# Swaps in a minibinder against a Pleomorphomonas Hpt domain-containing protein

Target sequence: MNDDERMNGSPIDLRHLAEQTFGNAELEAEVLRLFLKQSRDCLDRLSATPDAGIAHLLLGSARGIGARAVAEAASALESALLRGSDGGADLVRLREAVAAATAFVEARLGGRG

Starting binder, 78 residues: SPEEVEEELLEAAEEAIEEGLEAEDEEELEEIIDDFIDEVNEILIENPEEVEEEFGGKILILIAMIVLLIKELFRKKQ

Structure prediction before any mutation:
Amino acid sequence: MNDDERMNGSPIDLRHLAEQTFGNAELEAEVLRLFLKQSRDCLDRLSATPDAGIAHLLLGSARGIGARAVAEAASALESALLRGSDGGADLVRLREAVAAATAFVEARLGGRG
Amino acid sequence: SPEEVEEELLEAAEEAIEEGLEAEDEEELEEIIDDFIDEVNEILIENPEEVEEEFGGKILILIAMIVLLIKELFRKKQ
Repeated sequence: MNDDERMNGSPIDLRHLAEQTFGNAELEAEVLRLFLKQSRDCLDRLSATPDAGIAHLLLGSARGIGARAVAEAASALESALLRGSDGGADLVRLREAVAAATAFVEARLGGRG
Repeated sequence: SPEEVEEELLEAAEEAIEEGLEAEDEEELEEIIDDFIDEVNEILIENPEEVEEEFGGKILILIAMIVLLIKELFRKKQ
């Protein structure tokens, strides 16, 4: 199955996140809440103005919490911008990856009915 | 510079901690935490390479620990 564009499993690698947060559920929740805020702020800035530095920040944060698809999309966008490309396709992918991670985090934190 | 970013983050954290200690209820505490998070995000977005150099990918975890500290200080006051 080589044409599956999706990452396997969850948008957030929960095992990695648990390791980074020392198994502390309250810390995990705060980290996820911060990620939602930061990713939204980064996307707002990137949608207004391409900025490789903003893509780099999101890449680092996404790696730190285990948001692999966000990290991959942010890395691709950063690379495109550093090459002088417009990064438009990469921004679309990043927005989609962030949306998937956001939905996952919102369900985990609030419990969607 | 990385040192200037670290100082800005420390100043924001100190201010948030002081305000959290004076918060009267959870609603005021939540406003203080939201303002802190907004200020921190602006610092990070304006200084992405310094953040990576100083903190690497640990920055969100570090900020979350400060948020938890503020909440715990408030709870003990209750």

All structures and outcomes here came from computational prediction, not from experiment.

## Round 1: I45L+A64G

The I45L+A64G variant was predicted to bind more tightly than the starting binder and became the incumbent, the best design so far. Like isoleucine, binder L45 rested against target D41, C42, R45 and I54. Glycine gave up alanine's packing on target E30 and V31 and only grazed that surface. These contacts did not explain the gain.

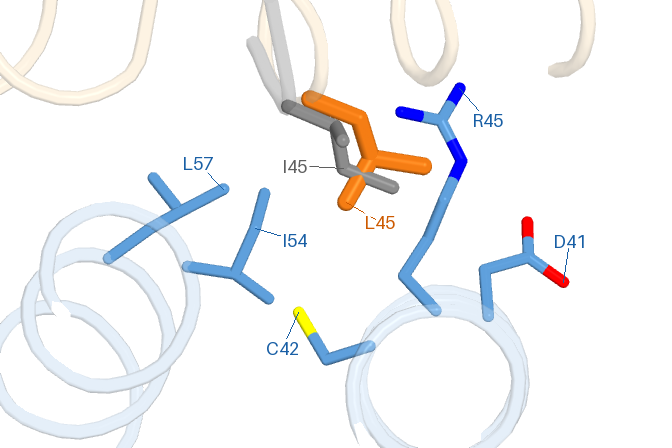
I45L beside target D41, C42, R45, I54 and L57, with the old side chain gray, the new one orange and the target's residues blue. Here and below, any dashes link polar atoms that lie close in one sampled model; the description keeps to bonds found in a majority of the models.

## Round 2: E52N+I61L

E52N+I61L weakened predicted binding. The shorter asparagine scarcely reached target H56, which glutamate had lain against. Binder L61 kept target Q20 but traded V31 for the more polar T21. Either loss of packing could have contributed.

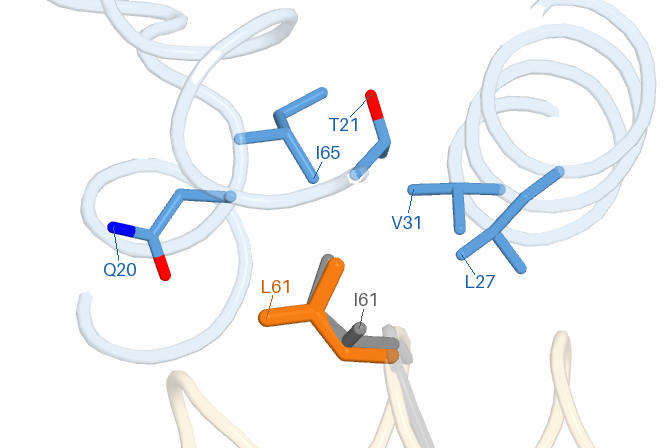
I61L with target Q20, T21, L27, V31 and I65.

## Round 3: N41K+K71R

Computed binding for N41K+K71R seemed weaker than the incumbent's. Lysine replaced a hydrogen bond to target D41 with a salt bridge, but brought its charge near target K37, which may have offset the benefit. Binder R71 preserved the salt bridge to target E30.

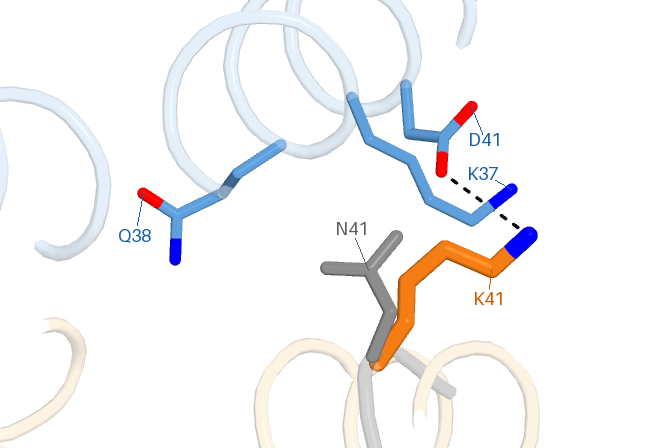
N41K with target K37, Q38 and D41.

## Round 4: D38L+E42S

Against D38L+E42S, the incumbent was expected to remain the better binder. Leucine forfeited the salt bridge from binder D38 to target K37 and found no replacement. Position 42 had no stable contact before or after, so the missing charge pair was the likelier cause.

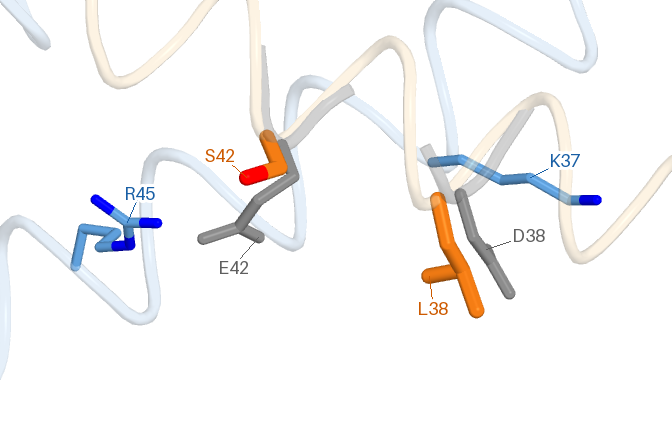
D38L+E42S with target K37 and R45.

## Round 5: E46D+E52M

The modelled binding of E46D+E52M was stronger than the incumbent's, and both swaps were carried forward. Binder E46 had by then been only brushing target R45, whereas aspartate formed a salt bridge with it. Methionine extended position 52's packing from target H56 to L57 and G60. Its flexible, nonpolar chain plausibly suited the shallow surface beside that glycine, though the two gains could not be separated.

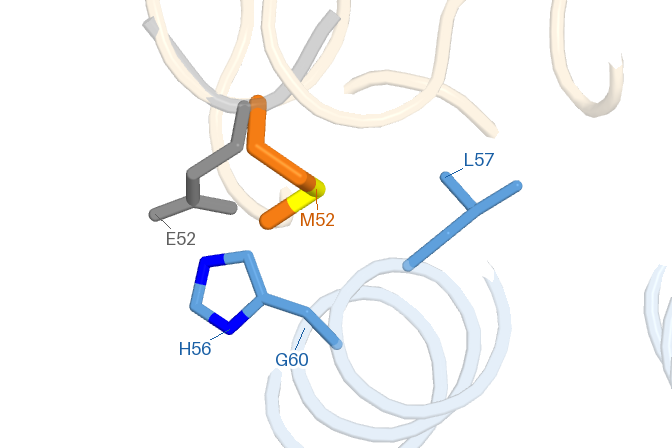
E52M with target H56, L57 and G60.

## Round 6: L45F+L60A

The L45F+L60A variant was predicted to bind far less tightly than the incumbent. Phenylalanine kept leucine's partners, although the neighbouring binder D46 lost its salt bridge. Alanine was too short to retain binder L60's packing on target L34, F35 and S61. Vacating that largely hydrophobic patch was probably costly.

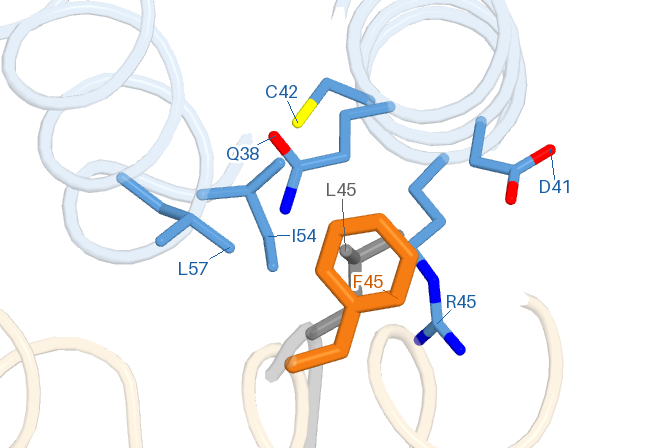
L45F with target Q38, D41, C42, R45, I54 and L57.

## Round 7: E6V+I37A+L44Q+E49Y

E6V+I37A+L44Q+E49Y strengthened predicted binding, and all four swaps entered the incumbent. Where leucine had been making only glancing contact, binder Q44 hydrogen-bonded to target Q38 and packed against L57. Binder N41 also gained a hydrogen bond to that glutamine. Tyrosine covered target G53 and H56, where glutamate had hardly reached G53.

Binder A37 kept target K37 but let go of L34, and position 6 stayed clear of the target. The amide network and aromatic packing were plausible sources of the gain, but neither was tested alone.

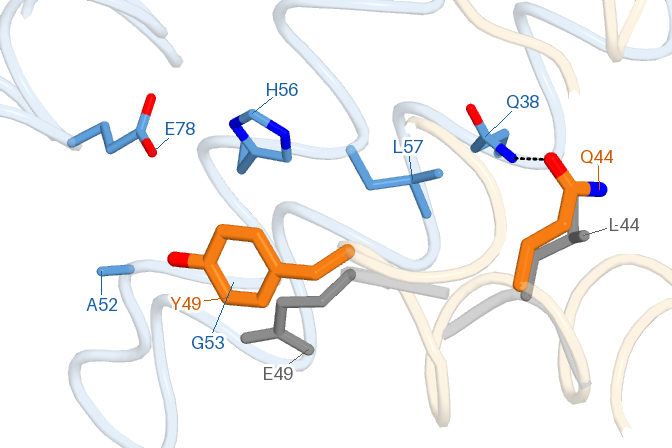
E49Y+L44Q with target Q38, A52, G53, H56, L57 and E78.

## Round 8: I63K+R75T

Predicted affinity for I63K+R75T fell below the incumbent's. Lysine still lay on target L34, but put a charge beside a hydrophobic side chain. Threonine dropped binder R75's salt bridge to target E26, and binder E72 now sat close to that same acid, a likely repulsion. Binder D46's salt bridge also disappeared.

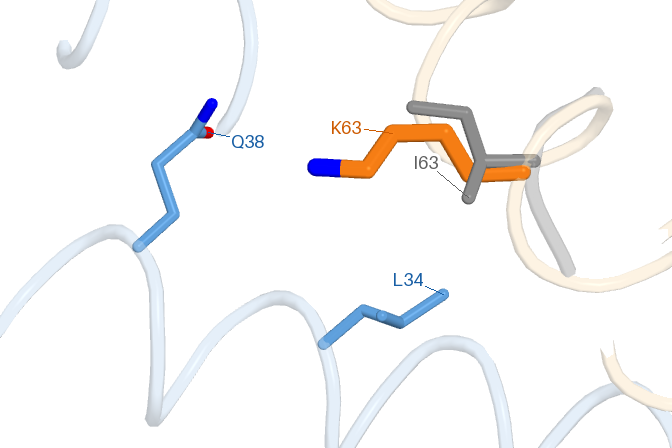
I63K with target L34 and Q38.

## Round 9: D46S+M52N+V67L+R75L

With D46S+M52N+V67L+R75L, the incumbent was expected to be much the better binder. Serine and leucine removed the salt bridges from positions 46 and 75 to target R45 and E26. Asparagine lost methionine's packing on target H56, L57 and G60, while binder L67 shifted from target E30 to L34. The large drop probably reflected several losses together.

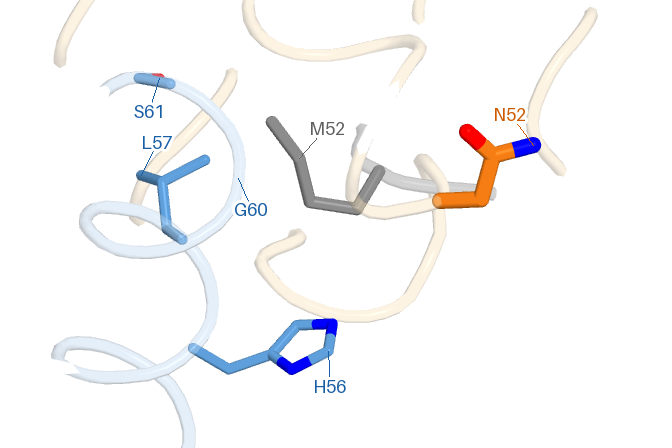
M52N with target H56, L57, G60 and S61.

## Round 10: E42W+G57Y

The computed binding of E42W+G57Y was on par with the incumbent's, and neither swap was kept. Tryptophan made little contact, removing both a salt bridge binder E42 had acquired with target R45 and its unfavorable proximity to target D41. Tyrosine, in a binder loop, settled on target G60, but binder M52 slipped off target L57. Gains and losses may have cancelled.

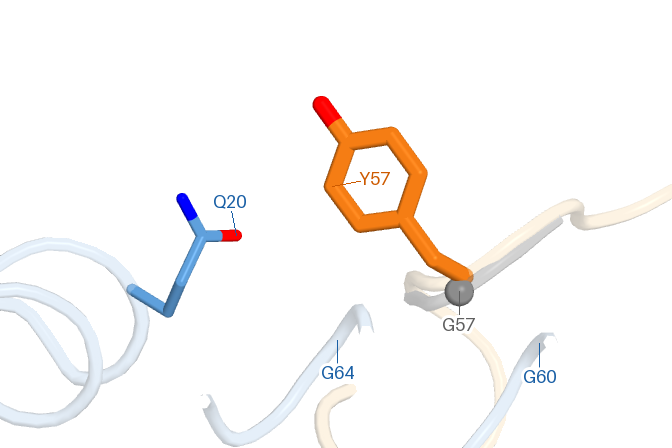
G57Y with target Q20, G60 and G64.

## Round 11: D46N+Y49V+L60F+I61L

The D46N+Y49V+L60F+I61L variant bound less tightly than the incumbent in the prediction. Neutral asparagine lost aspartate's pairing with target R45, and valine held target H56 but not G53. Binder F60 added target V31 and I65 to leucine's partners, and binder L61 added target G64. That wider packing apparently did not offset the losses.

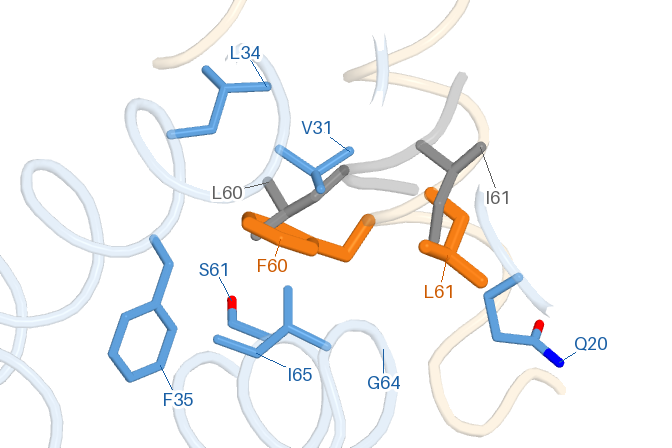
L60F+I61L with target Q20, V31, L34, F35, S61, G64 and I65.

## Round 12: F36L+L60W+M65L+L73K

F36L+L60W+M65L+L73K reduced predicted affinity. Tryptophan hydrogen-bonded to target Q38 but left F35 and S61, and binder N41 lost its own bond to that glutamine, suggesting a poor fit for the large ring. Binder L65 retained target L27 but lacked methionine's reach to F22. Positions 36 and 73 made no lasting target contact either way.

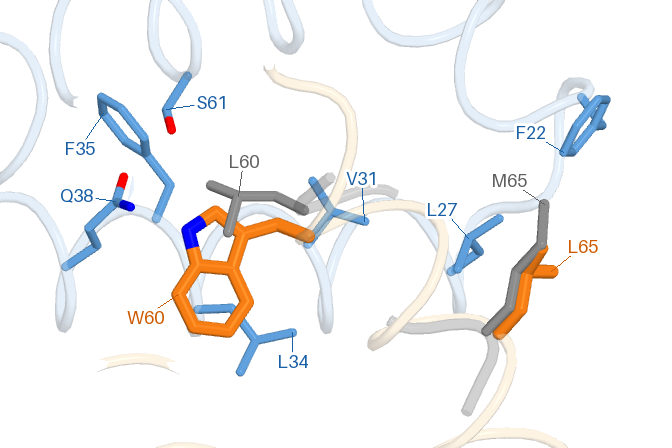
L60W+M65L with target F22, L27, V31, L34, F35, Q38 and S61.

## Round 13: D46L+Y49R+M52H+I63H

Modelled binding for D46L+Y49R+M52H+I63H seemed far weaker than the incumbent's. Leucine abandoned the salt bridge to target R45. Arginine formed one with target E78, but surrendered tyrosine's packing on G53 and H56. Binder H52 fell short of target G60, while binder H63 stayed on target L34. Hydrogen bonds from binder N41 and Q44 were also lost, so the damage appeared widespread.

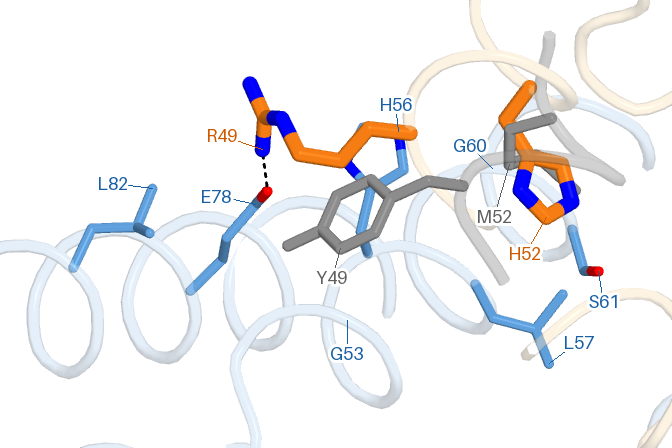
M52H+Y49R with target G53, H56, L57, G60, S61, E78 and L82.

## Round 14: D38G+N41V+E42D+K58E

The incumbent was expected to outperform D38G+N41V+E42D+K58E by a wide margin. Glycine erased the salt bridge to target K37, and valine packed nearby without asparagine's hydrogen bonds to target Q38 and D41. Binder D42 lost target R45 yet remained near the like-charged D41. Glutamate lost binder K58's hydrogen bond to target Q20. Stripping these polar links together likely explained the drop.

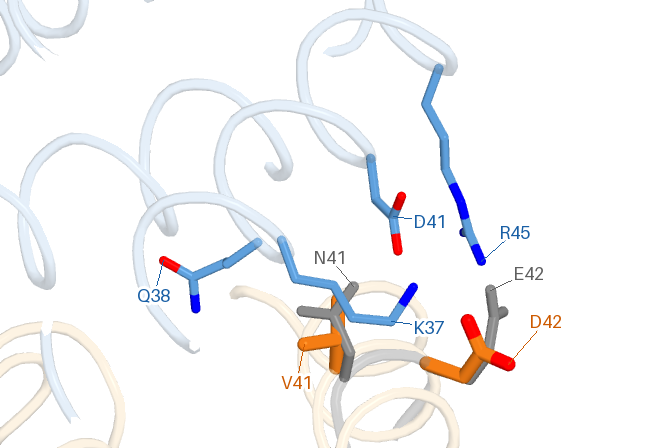
N41V+E42D with target K37, Q38, D41 and R45.

## Round 15: P48M+L68I

For P48M+L68I, predicted binding was much weaker than the incumbent's. Binder I68 kept leucine's contacts with target E26, L27 and E30. Methionine stayed on target G53 but exchanged L57 for I54, while binder Q44's hydrogen bond and D46's salt bridge vanished. The rigid proline may have helped position the turn between the binder's second and third helices, though it was never replaced alone.

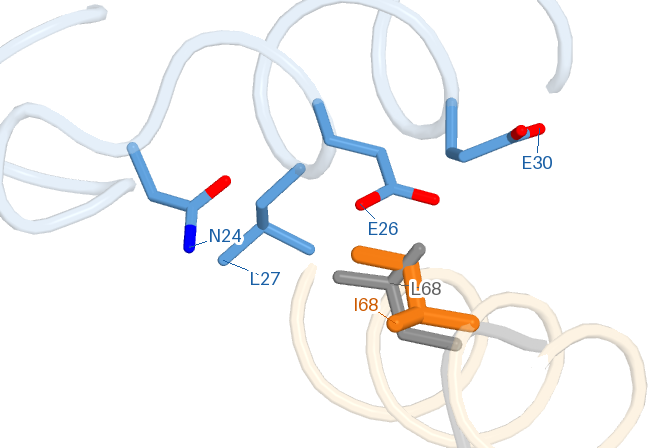
L68I with target N24, E26, L27 and E30.

## Round 16: Q44L+L45I+L60F+R75K

The Q44L+L45I+L60F+R75K variant was predicted to bind less tightly than the incumbent. Leucine kept target L57 but could not hydrogen-bond to Q38. Binder I45 and F60 retained their predecessors' partners, adding target C42 and Q38 respectively. Despite its charge, binder K75 did not hold target E26, and binder D46 lost its salt bridge too. Again, added packing seemed not to repay lost polar contacts.

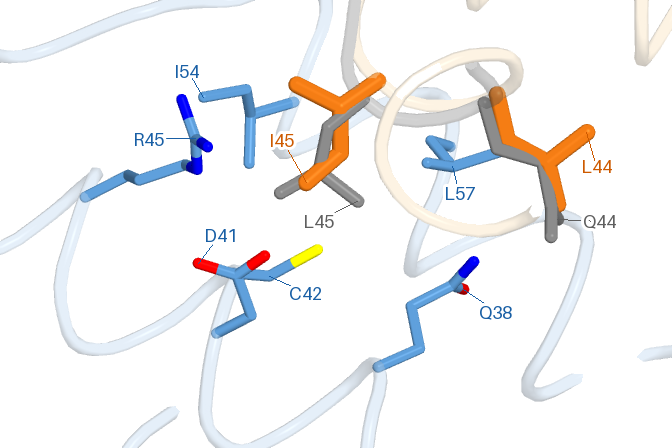
L45I+Q44L with target Q38, D41, C42, R45, I54 and L57.

## The resulting design

The best design was the incumbent from round 7, carrying E6V+I37A+L44Q+I45L+E46D+E49Y+E52M+A64G. It was predicted to bind far better than the starting binder, with a confidently modelled interface.

Final sequence: SPEEVVEELLEAAEEAIEEGLEAEDEEELEEIIDDFADEVNEIQLDNPYEVMEEFGGKILILIGMIVLLIKELFRKKQ

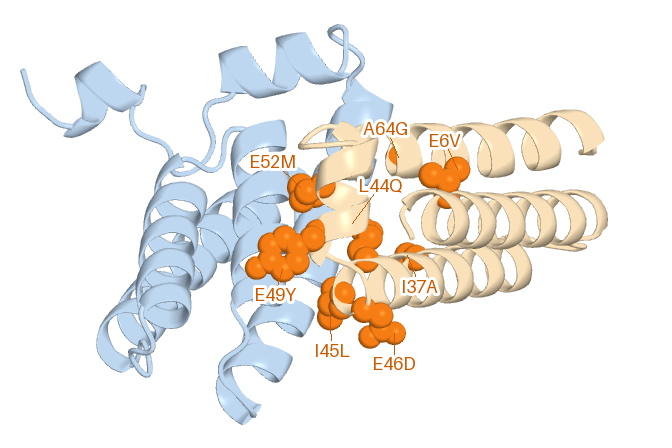
The final complex, with the target pale blue, the binder pale orange and side chains that differ from the start as orange spheres.

## What this target wants from a binder

Swaps were always made in groups, so these preferences are inferences. The predictions favored medium-sized nonpolar side chains along the binder's fourth helix: L60 on target L34, F35 and S61, I61 on Q20, I63 on L34, M65 on F22 and L27, and L68 on L27. Around target G53 to G60, they favored binder L45, a rigid P48, an aromatic Y49 and a long, flexible M52.

Polar partners mattered alongside this packing. The predictions favored amides at binder positions 41 and 44 facing target Q38, acids at 38 and 46 facing target K37 and R45, and lysine at 58 for target Q20. They also favored binder K71 and R75 opposite target E30 and E26.

They argued against neutral residues at binder positions 38 and 46, asparagine or histidine at 52, polar residues at 63, and replacing R75, even with lysine. Every variant that shrank or enlarged binder L60 was also predicted to bind more weakly, including those in which phenylalanine touched more of the target.